# Editing a minibinder against a ribosomal subunit interface protein

The target is a ribosomal subunit interface protein from Alphaproteobacteria, possibly just one domain of it.

Target sequence: MDFQFNTGNKVDGDARMDEHFETRFRERLERFEPRLSRIEVHVRDTDGTRRDGPDGIEAVIEARPYNGEPLTASDKAGTPEAAVNAALQKLVTRLDATFGKADRVRK

Starting binder: DLPLTVELVYAPYKPNYDFYDFTVRTRDGRTAYAYFLIDPRGRVTFNFDDDVVLSDADLAELRRLARAIIDRARAAR

The two are predicted to dock like this:
């Protein structure tokens, strides 16, 4: 599963945040990983919202399966990390709906 | 029953917020996720995994354990 994390110019991204979220995504998506070829994450400061506002940052995640159409999930929060976590929770729900819940065995 | 455990895995300081991301091991052995956001005014936002249900008592214990870890991390700065 290929992973790409992208931040906009007004959103401070660094290698530590990118590395953390790649690890988090691979952990949370482990049961879907055989079905997914690529994950792209895009984080941006939204128009008209202050950087400290309750939903000033948007995260959009695109999950591309080996077979079928891409799935997307998005959410907003006051920080990049919170927006990414919220969008990831939505993505998991959509993947469960698409691929079923048969592979829910975790440590 | 396994113990409920909480591990801090990400804690950046930013000028306008602190963010603390946790991995949680539930008593039935599942892995769940939580985060805390603290703004400069001290306002706390807590988020827990949508796919995992904890009892009210376990959720309260999670918040206590995580807050103790956060307090130690902030004191060390």
């Amino acid at each position: 599963m290929d992973f790409q994390f992208n931040t906009g110019n007004k959103v401070d991204g660094d290698a530590r945040m990118d590395e953390h979220f790649e690890t988090r995504f691979r952990e949370r998506l482990e049961r879907f990983e055989p079905r997914l070829s690529r994950i792209e994450v895009h984080v941006r400061d939204t128009d008209g919202t202050r950087r400290d506002g309750p939903d000033g940052i948007e995260a959009v995640i695109e999950a591309r399966p080996y077979n079928g159409e891409p799935l997307t999930a998005s959410d907003k929060a006051g920080t990049p990390e919170a927006a990414v976590n919220a969008a990831l929770q939505k993505l998991v729900t959509r993947l469960d709906a698409t691929f079923g819940k048969a592979d829910r065995v975790r440590k | 029953d396994l113990p409920l455990t909480v591990e801090l895995v990400y804690a950046p300081y930013k000028p306008n917020y602190d963010f603390y991301d946790f991995t949680v091991r539930t008593r039935d052995g599942r892995t769940a996720y939580a985060y805390f956001l603290i703004d400069p005014r001290g306002r706390v936002t807590f988020n827990f995994d949508d796919d995992v249900v904890l009892s009210d008592a376990d959720l309260a214990e999670l918040r206590r354990l995580a807050r103790a870890i956060i307090d130690r991390a902030r004191a060390a700065r």

All structures and binding effects here are computed predictions, not measurements.

## D50P

Q: The starting binder, our first parent, has no reliable pose, so its contacts are unknown. What does proline do in place of its loop residue Asp50?

A: The predicted effect is negative. The pose stays uncertain, leaving no contacts to explain why.

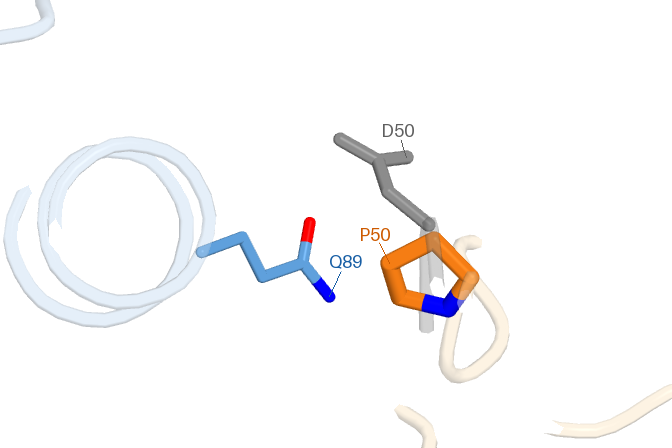
D50P near target Gln89, with the old side chain gray, the new one orange and target residues blue. Dashes in these pictures mark polar contacts in a single prediction; a bond that most other predictions lack is treated as absent in the text.

## R30E

Q: What about reversing the charge of Arg30, in the binder's third strand?

A: This is predicted to weaken binding, again without a trustworthy pose.

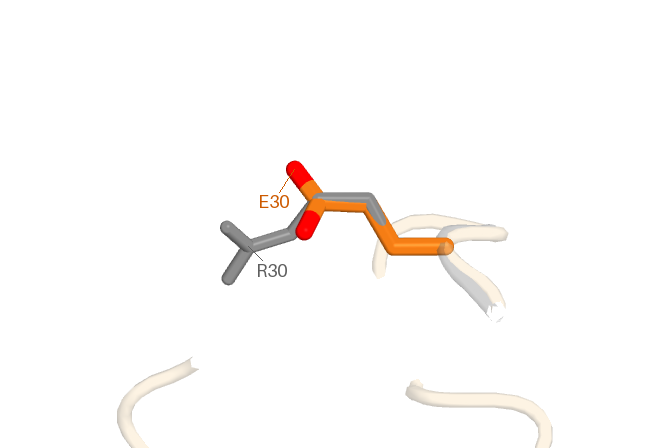
R30E, with no target residue close enough to draw.

## Y35D

Q: Tyr35 sits in the same binder strand. Can a small acid replace its ring?

A: The swap is predicted to be damaging, and the binder still has no clear placement.

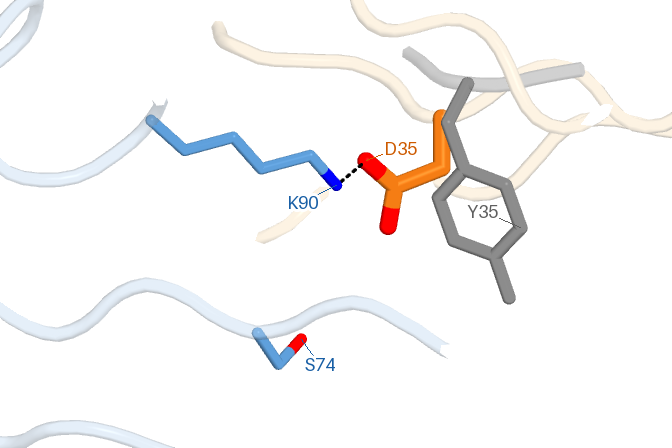
Y35D with target Ser74 and Lys90.

## Y35H

Q: What if binder position 35 keeps a ring, as histidine?

A: The predicted effect is negative here too. Neither replacement yields a pose worth interpreting.

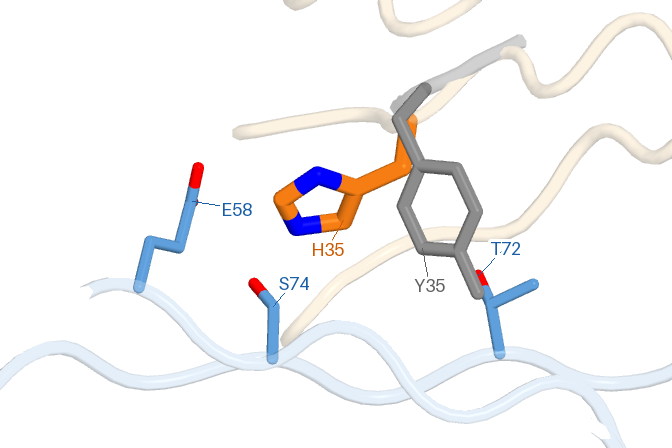
Y35H with target Glu58, Thr72 and Ser74.

## A11W + R25S + G29Y + N47Q

Q: How does the binder fare with an edit in each of strands one through four?

A: The set is predicted to weaken binding. The pose remains unresolved, and no edit can be singled out.

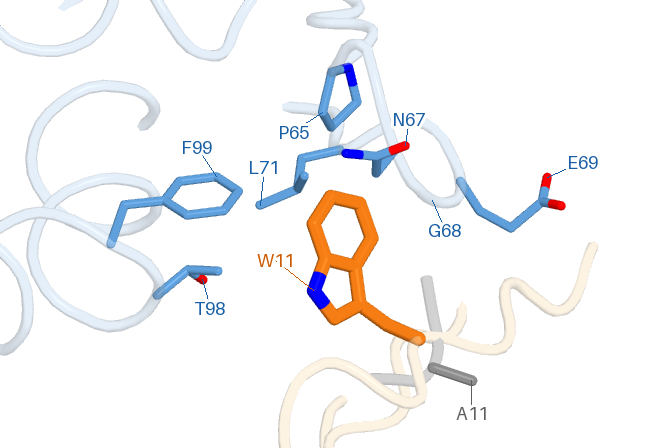
A11W with target residues including Pro65, Leu71 and Phe99.

## P12A

Q: Pro12 lies in the binder's first strand. What happens when it becomes alanine?

A: The edit is predicted to strengthen binding greatly, and this mutant becomes the parent. A credible pose appears, though Ala12 only grazes target Glu81, too little to explain the gain. The cause may lie in the backbone: proline lacks an amide hydrogen and fits poorly in many strands, so alanine could let this one settle against the target.

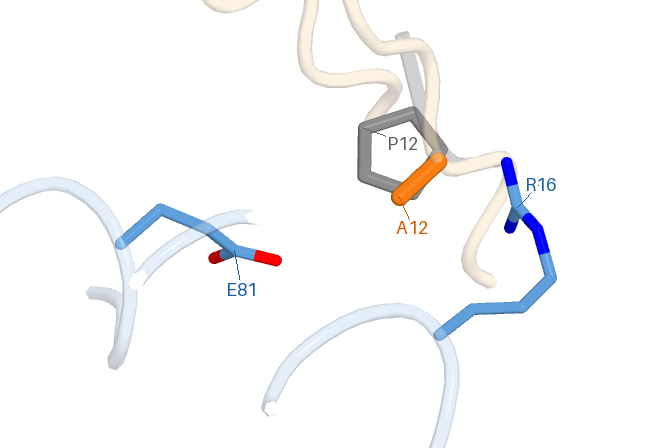
P12A with target Arg16 and Glu81.

## V9A + Y35D + L37F + D51E

Q: Binder Val9 brushes target His20 and Arg24, Tyr35 rests on target Ala82 and Asn85, Leu37 meets Thr79, and Asp51 skims Gln89 and Val92. What if all four change?

A: The combination is predicted to be advantageous, and the new parent carries all four edits plus P12A.

Ala9 keeps the same faint contacts. Asp35 hydrogen-bonds to target Asn85, and Phe37 spreads over target Gly78, Thr79 and Ala82. The longer Glu51 forms a salt bridge with target Arg31 and lies against Val92, though near the like-charged Asp96. Elsewhere, binder Tyr17, Phe19 and Asp21 gain contacts with target Pro80, Ala82 and Asn85 respectively, while binder Lys14 loses its salt bridge to Glu81.

Broader packing and the new charge pair plausibly help, but credit cannot be assigned. Y35D, unfavorable alone in the starting binder, may suit this background or simply be outweighed.

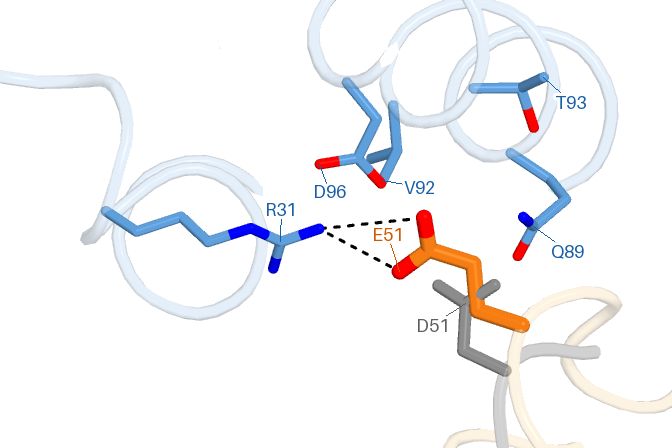
D51E with target Arg31, Gln89, Val92, Thr93 and Asp96.

## Y10T

Q: Tyr10, in the binder's first strand, lies against target Arg16, Met17 and His20. Can threonine do that job?

A: The predicted effect is strongly negative, and the pose is no longer reliable. Threonine suits strands but is probably too short to cover this helical patch as a ring does.

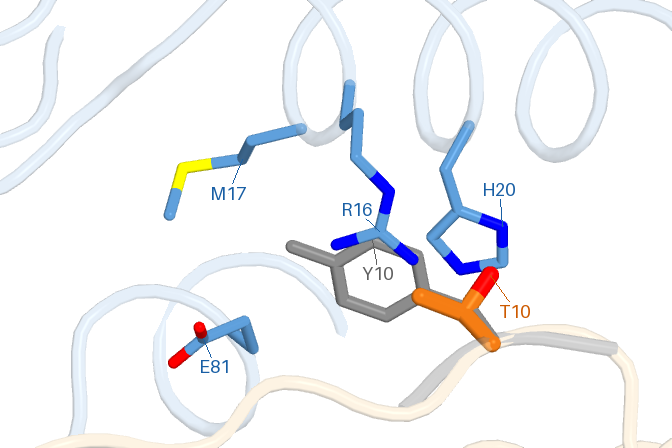
Y10T, overlaid on the parent's pose, with target Arg16, Met17, His20 and Glu81.

## A9Y + Y10D + Y33T + E51Q

Q: Binder Tyr33, in the third strand, leans on target Arg24 and Arg28. What if it changes along with lightly engaged Ala9, packed Tyr10 and salt-bridged Glu51?

A: This mutant is predicted to weaken binding sharply, and no dependable pose survives. Losing both tyrosine rings and the charge that pairs with target Arg31 could all contribute.

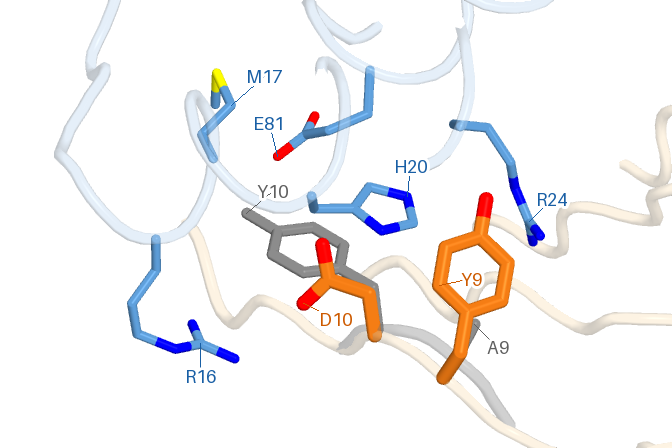
Y10D and A9Y, overlaid on the parent's pose, with target Arg16, Met17, His20, Arg24 and Glu81.

## Y33I

Q: Can isoleucine stand in for binder Tyr33 against target Arg24 and Arg28?

A: It is predicted to be very damaging. Ile33 still meets target Arg24 and picks up Asn85, but loses Arg28. Other contacts shift, with binder Lys14 trading target Asp12 for Glu81 and binder Tyr17 leaving Pro80. A flat aromatic face likely suits the two arginines better than a short, branched hydrocarbon.

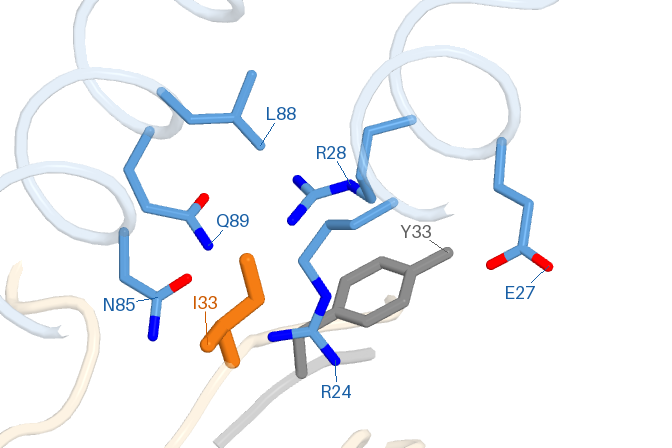
Y33I with target Arg24, Glu27, Arg28, Asn85, Leu88 and Gln89.

## Y10F + Y33I + D35T + E51N

Q: Here binder Tyr10 loses only its hydroxyl, while Tyr33, Asp35 and Glu51 change opposite target Arg24 and Arg28, Asn85, and Arg31 respectively. What follows?

A: The predicted effect is heavily negative, and the placement becomes uncertain. Y33I is already costly alone, so this says little about whether Tyr10 needs its hydroxyl.

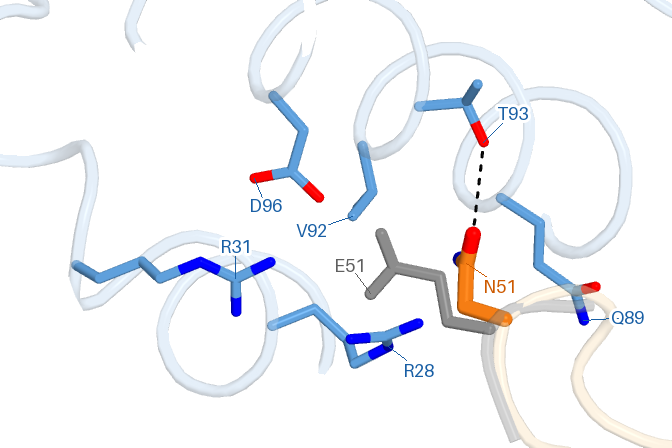
E51N with target Arg28, Arg31, Gln89, Val92, Thr93 and Asp96.

## A11F + F22W + R30L + F37N

Q: Binder Ala11 makes a backbone hydrogen bond with target Arg16, Phe22 grazes Arg24, Arg30 has no lasting contact, and Phe37 covers target Gly78, Thr79 and Ala82. How do these replacements fare?

A: Together they are predicted to weaken binding substantially. The first three positions interact as before, but Asn37 loses hold of the target. Binder Tyr17 also leaves target Pro80, and Thr23 loses its hydrogen bond to Arg24, although Asp50 gains a salt bridge to Arg28. The vacated Phe37 patch is a plausible cause, though not an isolated one.

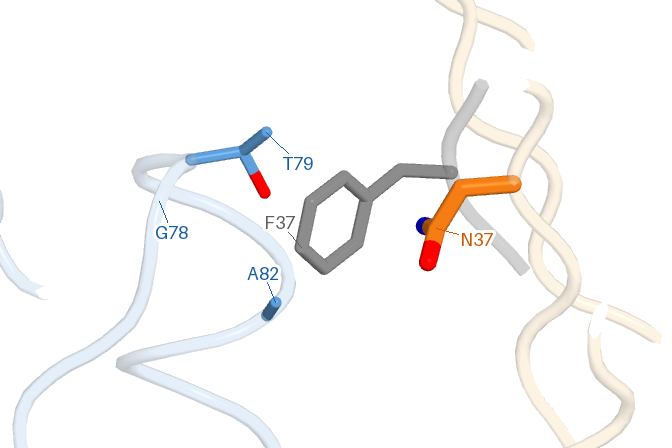
F37N with target Gly78, Thr79 and Ala82.

## Y33T

Q: What does threonine alone do where binder Tyr33 meets target Arg24 and Arg28?

A: The predicted damage is large, and the pose becomes unreliable. Like isoleucine, threonine is short and branched, supporting the idea that these arginines favor a ring.

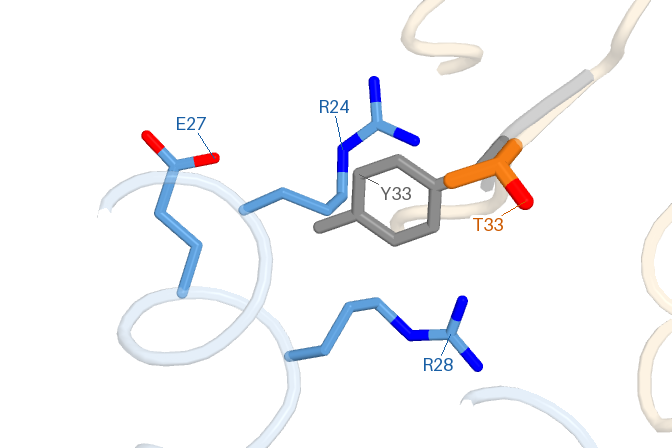
Y33T with target Arg24, Glu27 and Arg28.

## A9V

Q: Binder Ala9 only brushes target His20 and Arg24. Does restoring valine matter?

A: The edit is predicted to be tolerated, with essentially no change, and the parent keeps alanine. Val9 makes the same marginal contacts, suggesting that V9A contributed little to the earlier gain.

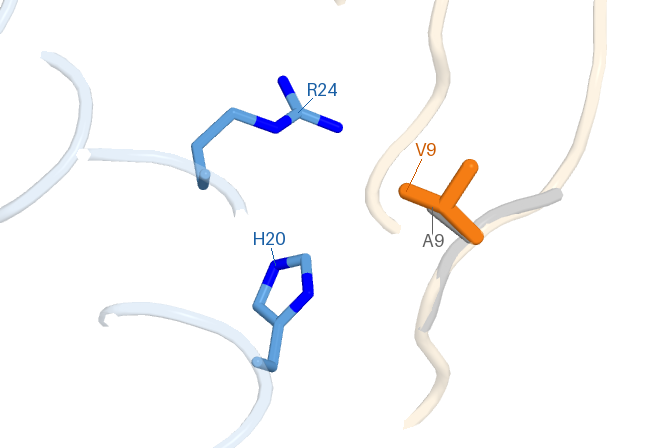
A9V with target His20 and Arg24.

## Y17F + F37Q + D49E + D50E

Q: Binder Tyr17, in the second strand, sits on target Thr79, Pro80 and Glu81, hydrogen-bonding to the last, with Phe37 on the adjoining patch. In the binder's loop, Asp49 pairs with target Arg28 and Asp50 touches Gln89. What happens when all four are edited?

A: The predicted effect is negative. Phe17 loses the hydrogen bond and shifts toward target Gly53, Pro54 and Gly78. Gln37 keeps the patch and adds hydrogen bonds to target Gly78 and Thr79. Glu49 touches Arg28 without a salt bridge, Glu50 adds a backbone hydrogen bond to Gln89, and binder Lys14 lets go of target Asp12. The lost polar pairings may outweigh the new ones.

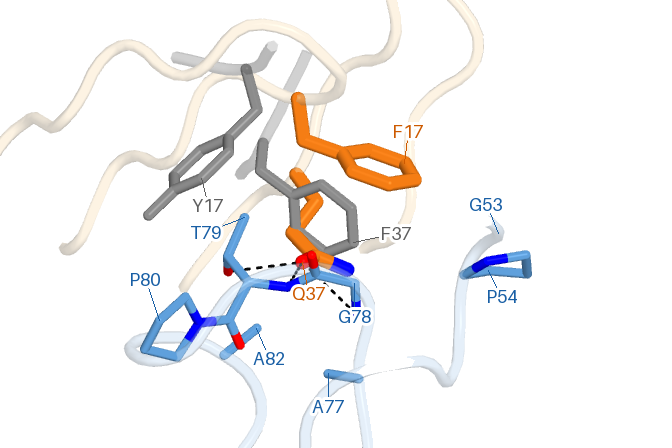
F37Q and Y17F with target residues including Gly53, Pro54, Gly78, Thr79 and Pro80.

## A9V + Y10K + D21S + D49E

Q: Binder Asp21, in the second strand, hydrogen-bonds to target His20 and Asn85 and forms a salt bridge with Arg24. What if it changes alongside peripheral Ala9, Tyr10 on its helical patch, and Asp49 opposite target Arg28?

A: The mutant is predicted to be severely damaging, with no credible pose. A9V is neutral alone, which points to the others. Lysine could be repelled by target Arg16, and serine cannot supply Asp21's charge.

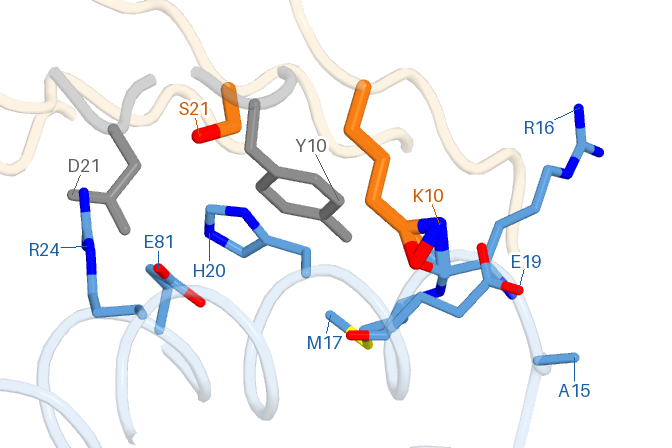
Y10K and D21S, overlaid on the parent's pose, with target residues including Arg16, His20 and Arg24.

## What this target wants

The best design carries V9A + P12A + Y35D + L37F + D51E. It has a confidently modelled interface and is predicted to bind far better than the start.

Final binder: DLPLTVELAYAAYKPNYDFYDFTVRTRDGRTAYADFFIDPRGRVTFNFDDEVVLSDADLAELRRLARAIIDRARAAR

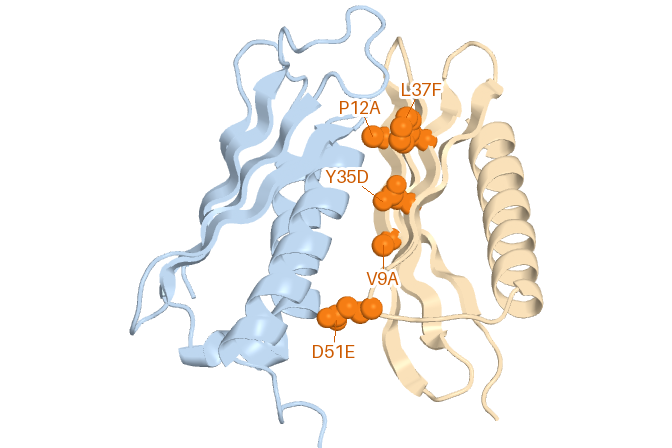
The final complex, target pale blue and binder pale orange, with side chains that differ from the start as orange spheres.

The predictions favor a binder sheet that presents aromatic rings to the target's helices. The clearest cases are Tyr10 on target Arg16, Met17 and His20, and Tyr33 on target Arg24 and Arg28. Binder Tyr17, Phe19 and Phe37 cover target Gly78 through Ala82, though none is tested alone.

Around these rings, the favored design pairs acids with target arginines: Asp21 with Arg24, Asp49 with Arg28, and Glu51 with Arg31. Binder Lys14 pairs with target Asp12, and binder Asp35 hydrogen-bonds to Asn85. Support for these pairings comes from modelled contacts and combined edits. Binder position 9 accepts alanine or valine.

Above all, the predictions favor alanine over proline at binder position 12, and argue against trading the rings at 10 and 33 for short, branched side chains.